Changes to an antibody Fv against a nuclear transport factor 2 family protein

The target, a nuclear transport factor 2 family protein from Lapidilactobacillus: METLTEYFTLSDTACHDQASLQKLLTLFADEAIVTDNRGYVYRGREQVDQFFKNFFTENIKLKHIFEVYKQDNRVEVNWGVVGQKEKSRKIFALTGTDLATLDDRGKIINLRVTTNH

The starting Fv, numbered sequentially along each chain: VH: QVHLVQSGSELKKPGASVKVSCKASGYTETVNQIKWVRQAPGQGLEWMGWIYTYTDEPAYAQGFTGRFVFSLDTSVDTAFLEISSLKTEDTGIYYCATQEFDPDDLFYNSLNGLDVWGRGTLVTVSS VL: QSVLTQPPSASGTPGQSVNISCSGSSSNIGLDSVYWYQQLPGTAPKLLIYRNNKRPSGVPDRFSGSKSDTSASLAISGLRSEDEADYYCATRGNEVFSELFGGGTKLTVL

The two are predicted to dock like this:
Amino acid sequence: METLTEYFTLSDTACHDQASLQKLLTLFADEAIVTDNRGYVYRGREQVDQFFKNFFTENIKLKHIFEVYKQDNRVEVNWGVVGQKEKSRKIFALTGTDLATLDDRGKIINLRVTTNH
Amino acid sequence: QVHLVQSGSELKKPGASVKVSCKASGYTETVNQIKWVRQAPGQGLEWMGWIYTYTDEPAYAQGFTGRFVFSLDTSVDTAFLEISSLKTEDTGIYYCATQEFDPDDLFYNSLNGLDVWGRGTLVTVSS
Amino acid sequence: QSVLTQPPSASGTPGQSVNISCSGSSSNIGLDSVYWYQQLPGTAPKLLIYRNNKRPSGVPDRFSGSKSDTSASLAISGLRSEDEADYYCATRGNEVFSELFGGGTKLTVL
Repeated sequence: METLTEYFTLSDTACHDQASLQKLLTLFADEAIVTDNRGYVYRGREQVDQFFKNFFTENIKLKHIFEVYKQDNRVEVNWGVVGQKEKSRKIFALTGTDLATLDDRGKIINLRVTTNH
Repeated sequence: QVHLVQSGSELKKPGASVKVSCKASGYTETVNQIKWVRQAPGQGLEWMGWIYTYTDEPAYAQGFTGRFVFSLDTSVDTAFLEISSLKTEDTGIYYCATQEFDPDDLFYNSLNGLDVWGRGTLVTVSS
Repeated sequence: QSVLTQPPSASGTPGQSVNISCSGSSSNIGLDSVYWYQQLPGTAPKLLIYRNNKRPSGVPDRFSGSKSDTSASLAISGLRSEDEADYYCATRGNEVFSELFGGGTKLTVL
């Protein structure tokens, strides 16, 4: 399965299934860099893992629709998501684009997330 | 707006324990972590660690992994710092702080810095 | 020990300008935004500058921040006696939610 396809598939279950979360984390290289839509940068194994653990704690009932375009080791994903904020209970819907770079093992080494308002 | 209200000054002897409270009030939806900062008399700010409000999971800076315990009581929106086996060098002001985040944003971090601080709790340890 | 180095003291006279430096490295200031905190005598710290050069509401424009490579500077123009305080630079630490503070600079206004 293509890495970003697996990432988005697991993203629907990672908030309530620990095995899905652990599998999702394995898709990232130890030296991965993740940049969120606000410009906050998470560098390396510990920061990237903490980012996703927190993300899937705060956002629940996620459902993604996505389209993956891959050229060599670069992957662009156009996505839409619905979900619910765990604390406020507010339901949200938004779209965005992920730009990823994979290493020679097919692990995500760079991920940049942008959202549409 | 969120406010952090800390408990009053404490005077303790070496070997005792102290528990400092930090109550969040107001628009508490913007709070997803409580950070603790120590300031010894005449010294600078010292990072102690934080506690994540969604899971009650603490993390401690190096040097604070022993006698210091962060905890939460989410039923009253209050974070706690407990210091056991107090030493005279624990004397100082203990601040709680947070960086507000937009609870409706997809991502929880903020680039705004520590924009909310409690007034601090003075803990004096003397024999 | 702090990995962000500030001068321990600075001074100026009312109406003049002062700069407070913050020296870091490629692994902290070189990668992340710089924040500044003001601590008036007997009070809690207050956020003064965020994201290198931005001011929160209520902070006058005579306070300004800048960043270059691995160092940062807080400039205070039109110095006033109420500016007498300790000033701390900060950036994020190595872990999510962690903080890295400079050692602080005591500003005296004469």

Binding was never measured; all structures and outcomes here are computed predictions.

1. Histidine went in place of heavy-chain Tyr54, valine of heavy-chain Tyr108, arginine of light-chain Asp32 and lysine of light-chain Arg92. Tyr54 had lain against target Thr57, Glu58, Glu86 and Lys87, and Tyr108 against Glu58. Asp32 had salt-bridged target Arg43, while Arg92 had hydrogen-bonded to target Tyr40, Val41 and Gln47. The changes were predicted to impair binding severely, and the starting design remained the parent. No reliable complex emerged. Turning Arg43's acidic partner positive may have contributed.

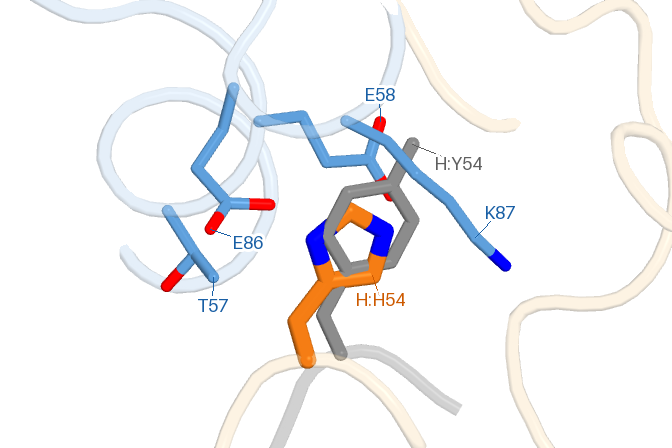
Histidine in place of heavy-chain Tyr54, with target Thr57, Glu58, Glu86 and Lys87 (old side chain gray, new orange, target blue). Each close-up shows one of several predicted models, with close polar atoms joined by dashes; the discussion ignores those that don't recur across predictions.

2. Tryptophan went in place of heavy-chain Ser110, which had grazed target Arg38 and Tyr40. Swapped into the parent, it weakened predicted binding and was dropped. The indole reached target Asn54, but heavy-chain Asn109 lost its hydrogen bond to target Tyr42, and heavy-chain Tyr52 its packing against target Glu58. The bulk probably displaced neighbouring contacts.

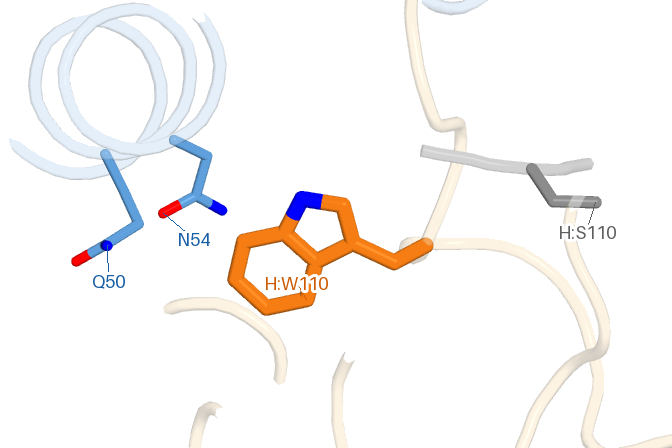
Tryptophan in place of heavy-chain Ser110, with target Gln50 and Asn54.

3. Asparagine went in place of heavy-chain Tyr52, threonine of both heavy-chain Asp105 and Asn109, and serine of light-chain Leu31. Tyr52 had hydrogen-bonded to target Asn54 and Glu58, Asp105 had paired with target Arg38, Asn109 had bonded to target Tyr42, and Leu31 had rested on target Arg43. For this variant, predicted affinity fell steeply, and the parent stayed. Its placement was uncertain, perhaps because several separate anchors changed together.

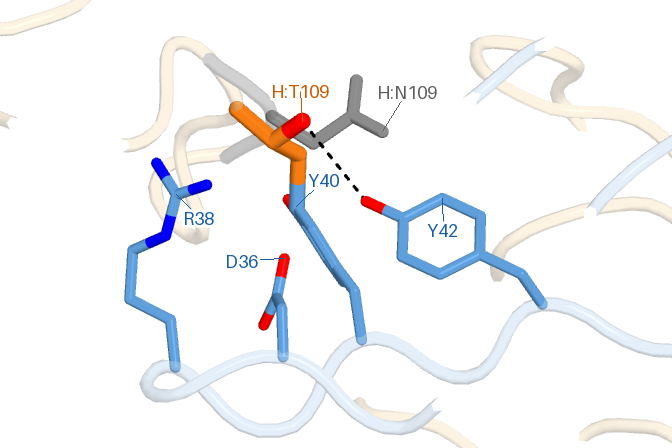
Threonine in place of heavy-chain Asn109, with target Asp36, Arg38, Tyr40 and Tyr42.

4. Glycine went in place of heavy-chain Gln99, which had no lasting target contact, and glutamine of light-chain Arg92, the partner of target Tyr40, Val41 and Gln47. Under this variant, modelled interaction was strongly disfavoured, so neither was kept. No dependable structure resulted. Glutamine may have lacked arginine's reach, or glycine may have loosened CDR-H3.

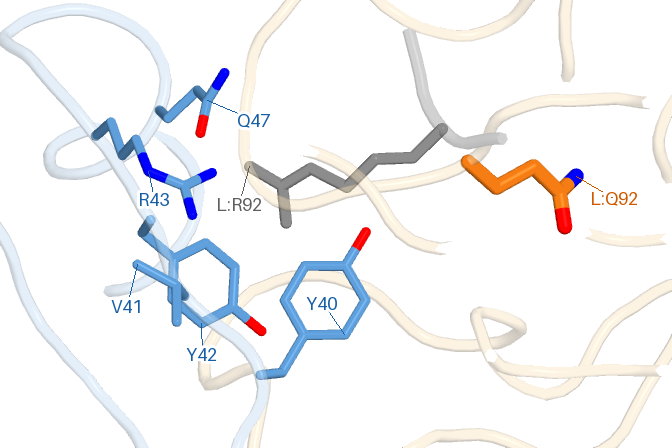
Glutamine in place of light-chain Arg92, with target Tyr40, Val41, Tyr42, Arg43 and Gln47.

5. In the light chain, serine went in place of Gly93, which had no stable target contact, and tryptophan of Phe97, which had brushed target Tyr40 and Asn54. Versus the parent, this was predicted to be a much weaker binder and was discarded. Trp97 met target Glu46, but light-chain Asn94 and Val96 lost their contacts with target Gln47. Either enlargement could have distorted CDR-L3.

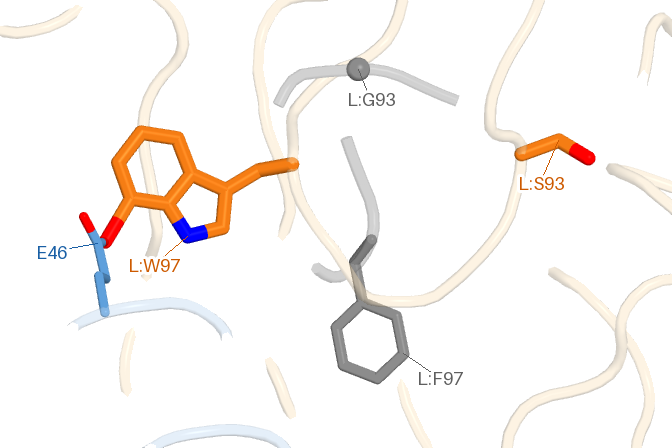
Tryptophan and serine in place of light-chain Phe97 and Gly93, with target Glu46.

6. In the heavy chain, tryptophan went in place of Tyr52, the partner of target Asn54, Thr57 and Glu58, and methionine of Leu106, which had nestled against target Phe55, Phe92 and Leu94. With these changes, the predicted hold loosened greatly, and the parent stood. The complex could not be modelled confidently. Both replacements kept the general chemistry, suggesting that shape or the tyrosine hydroxyl mattered.

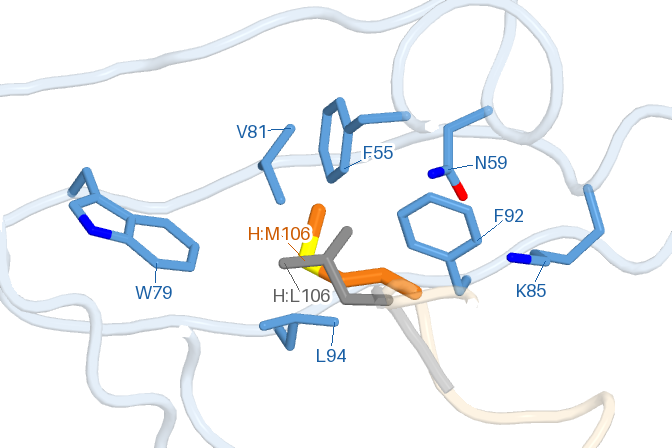
Methionine in place of heavy-chain Leu106, with target residues including Phe55, Phe92 and Leu94.

7. Proline went in place of heavy-chain Tyr108, which had leaned on target Glu58. The change was predicted to improve binding, and this variant became the parent. Proline sat against target Phe51 and Asn54. Its compact ring probably suited that surface and may have stiffened CDR-H3 in a useful shape.

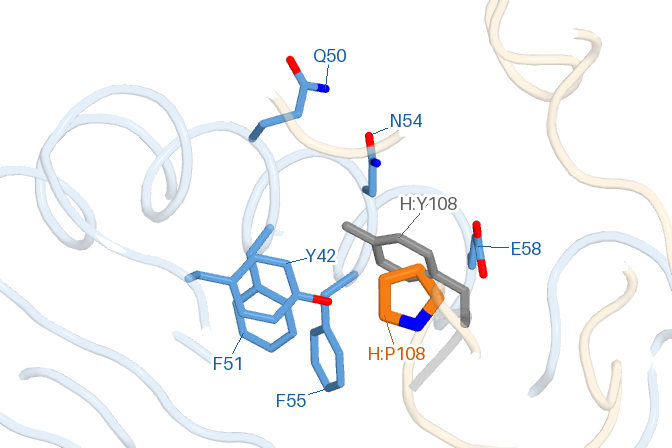
Proline in place of heavy-chain Tyr108, with target residues including Phe51, Asn54 and Glu58.

8. In the heavy chain, aspartate went in place of both Glu29 and Asn112, tyrosine of Gln33 and glycine of Asp56. None had touched the target consistently. Swapped into the parent, they boosted predicted binding, and all were carried forward. Asp29 met target Ser88, Tyr33 hydrogen-bonded to target Asn54, Asp112 approached target Arg38, and Gly56 made no lasting contact. Light-chain Phe97 also engaged target Tyr40. The additions apparently outweighed a few losses elsewhere, though no single change could be credited.

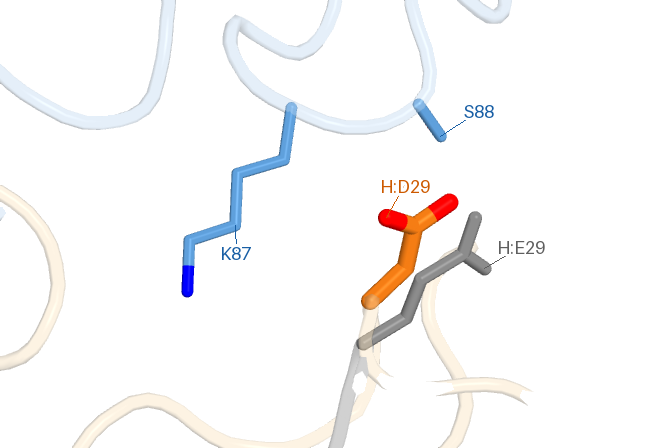
Aspartate in place of heavy-chain Glu29, with target Lys87 and Ser88.

9. Arginine went in place of heavy-chain Tyr52, isoleucine of heavy-chain Pro103, aspartate of heavy-chain Ser110 and asparagine of light-chain Arg92. Tyr52 had engaged target Asn54 and Glu58, and Arg92 target Tyr40, Val41 and Gln47. Pro103 had skimmed target Lys85 and Lys90, and Ser110 target Arg38 and Tyr40. For this variant, computed affinity dropped sharply, leaving the parent unchanged. No trustworthy arrangement appeared, plausibly because both chains lost hydrogen-bonding anchors.

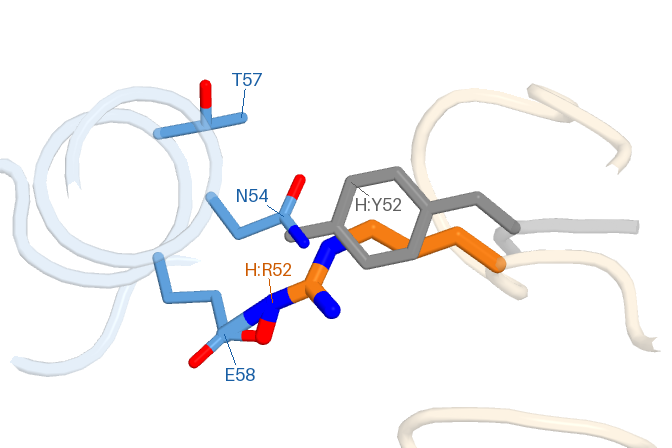
Arginine in place of heavy-chain Tyr52, with target Asn54, Thr57 and Glu58.

10. Asparagine went in place of heavy-chain Asp115, which had no persistent target contact, and isoleucine of light-chain Glu95, which had sat near the like-charged target Glu46. Under this variant, predicted interaction was favoured, making it the parent. Neither newcomer held a target contact, but heavy-chain Phe107 gained target Asn59, Phe92 and Leu94, while heavy-chain Leu106 left target Phe55 and Leu94. Relieved repulsion may have helped, although the changes were not separated.

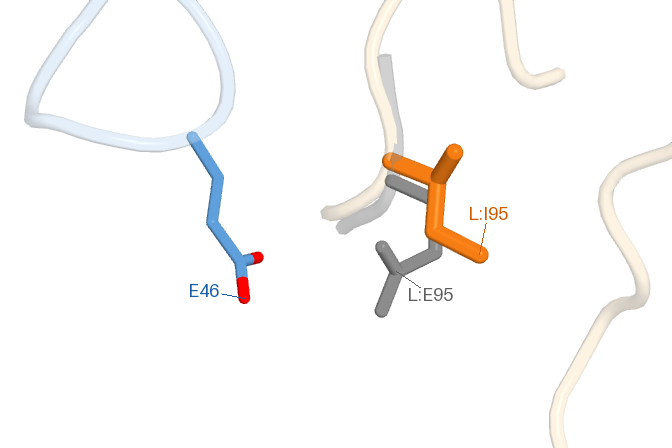
Isoleucine in place of light-chain Glu95, with target Glu46.

11. Glutamine went in place of heavy-chain Phe107, which had lain among target Asn37, Phe55, Asn59, Phe92 and Leu94, and glycine of light-chain Arg92, still bonded to target Tyr40, Val41 and Gln47. Versus the parent, this was computed to be a far weaker binder and was dropped. The antibody shifted, Gln107 only grazed target Asn37 and His117, and Gly92 lost contact. A polar amide probably suited the largely hydrophobic patch poorly.

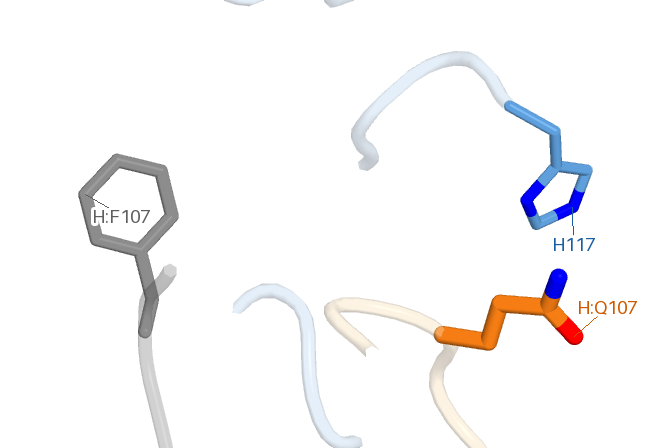
Glutamine in place of heavy-chain Phe107, with target His117.

12. At the same anchors, tyrosine went in place of heavy-chain Phe107 and tryptophan of light-chain Arg92. With these, the modelled hold slackened greatly, and the parent stayed. The antibody moved again. Tyr107 retained only target Asn37 and Phe55, Trp92 found no steady partner, and light-chain Asp32 lost its salt bridge to target Arg43. The added hydroxyl may have been hard to bury, or the indole unable to replace arginine's bonds.

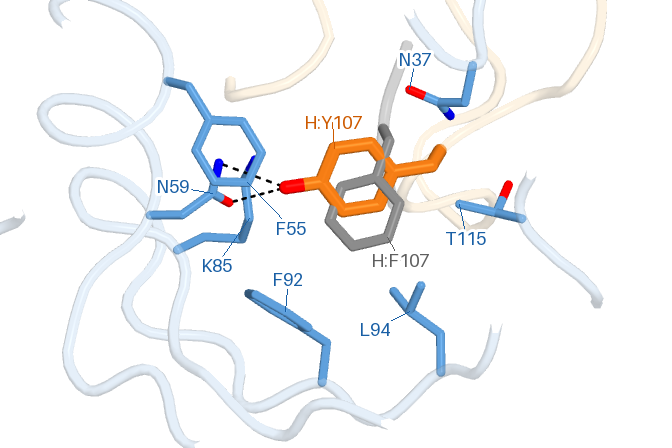
Tyrosine in place of heavy-chain Phe107, with target residues including Asn37, Phe55, Phe92 and Leu94.

13. In the heavy chain, isoleucine went in place of Asn32, glutamate of Thr55, glutamine of Asp105 and alanine of Phe107. Asn32 and Thr55 had lightly touched target Glu58 and Thr57 respectively, Asp105 had salt-bridged target Arg38, and Phe107 had occupied the hydrophobic patch. The changes were predicted to impair binding greatly and were discarded. Glu55 bonded to target Thr57 and Gln105 to target His117, but Ala107 lost contact. The new bonds probably could not repay the missing ring and charge pair.

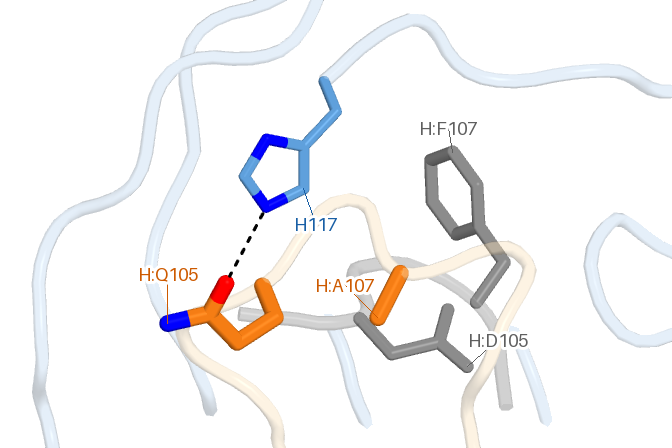
Alanine and glutamine in place of heavy-chain Phe107 and Asp105, with target His117.

14. In the heavy chain, aspartate went in place of Tyr52, alanine of Glu57, arginine of Leu106 and serine of Phe107. Tyr52 had bonded to target Glu58, Glu57 had brushed target Gln50, and Leu106 and Phe107 had covered the patch around target Phe92. Swapped into the parent, they severely weakened predicted binding and were not kept. No credible complex formed. Polar groups facing hydrophobic residues, and an acid near Glu58, were plausible causes.

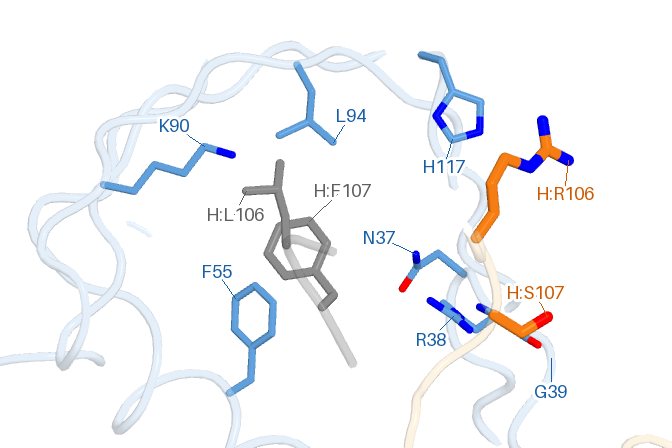
Serine and arginine in place of heavy-chain Phe107 and Leu106, with target residues including Arg38, Phe55 and Leu94.

15. Proline went in place of heavy-chain Gln99, which had no regular target contact. For this variant, predicted affinity fell, and the parent remained. Proline made no lasting contact either, but heavy-chain Phe107 left target Asn59 and Phe92 while heavy-chain Leu106 returned to target Phe55 and Leu94. Position 99 probably influenced the loop's tip from its base.

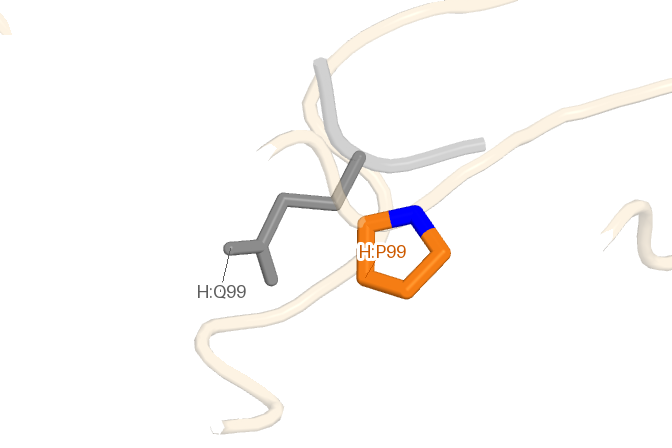
Proline in place of heavy-chain Gln99, with no target residue near enough to draw.

16. Aspartate went in place of heavy-chain Glu57, which had just reached target Gln50. Under this variant, predicted interaction was essentially unaffected, and the parent was retained. The shorter acid lost that marginal contact, which had apparently contributed little.

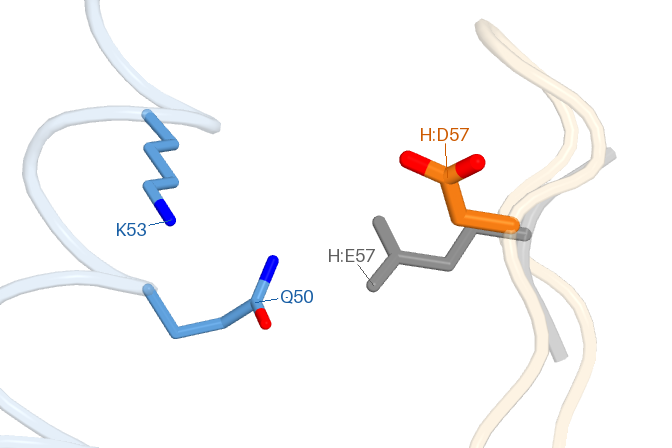
Aspartate in place of heavy-chain Glu57, with target Gln50 and Lys53.

The best design came from step 10 and carried the changes of steps 7, 8 and 10. It had a confidently modelled interface and was predicted to bind far better than the start: VH: QVHLVQSGSELKKPGASVKVSCKASGYTDTVNYIKWVRQAPGQGLEWMGWIYTYTGEPAYAQGFTGRFVFSLDTSVDTAFLEISSLKTEDTGIYYCATQEFDPDDLFPNSLDGLNVWGRGTLVTVSS VL: QSVLTQPPSASGTPGQSVNISCSGSSSNIGLDSVYWYQQLPGTAPKLLIYRNNKRPSGVPDRFSGSKSDTSASLAISGLRSEDEADYYCATRGNIVFSELFGGGTKLTVL

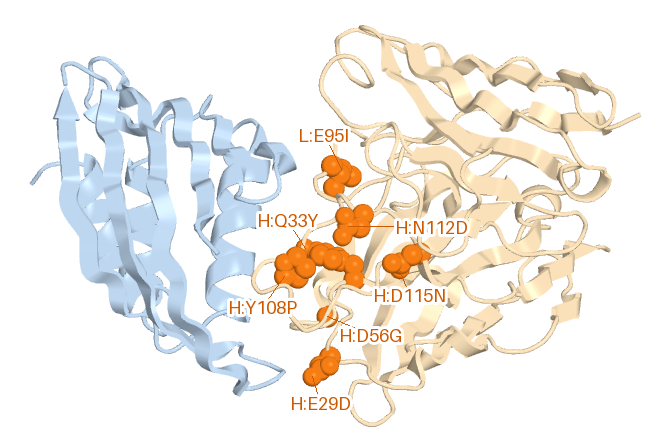
The final complex, with the target pale blue, the binder pale orange and changed side chains as orange spheres.

The predictions favoured a hydrophobic CDR-H3 tip, with heavy-chain Leu106 and Phe107 on the target patch of Phe55, Phe92 and Leu94, followed by proline at 108. Around it, they favoured heavy-chain acids facing target bases: Asp104 at Lys90, and Asp105 and Asp112 at Arg38. Heavy-chain Tyr33, Tyr52 and Tyr54 supplied rings and hydrogen bonds along target Asn54, Thr57 and Glu58. In the light chain, the favoured pattern was an acid at 32 for target Arg43, arginine at 92 for target Tyr40, Val41 and Gln47, hydrophobic Val96 and Phe97 over target Tyr40 and Tyr42, and an uncharged residue at 95.

The predictions argued against tryptophan at heavy-chain 110 and proline at heavy-chain 99. Every variant replacing heavy-chain Tyr52, heavy-chain Phe107 or light-chain Arg92 also fared far worse, so these looked best left intact, although none was ever changed alone.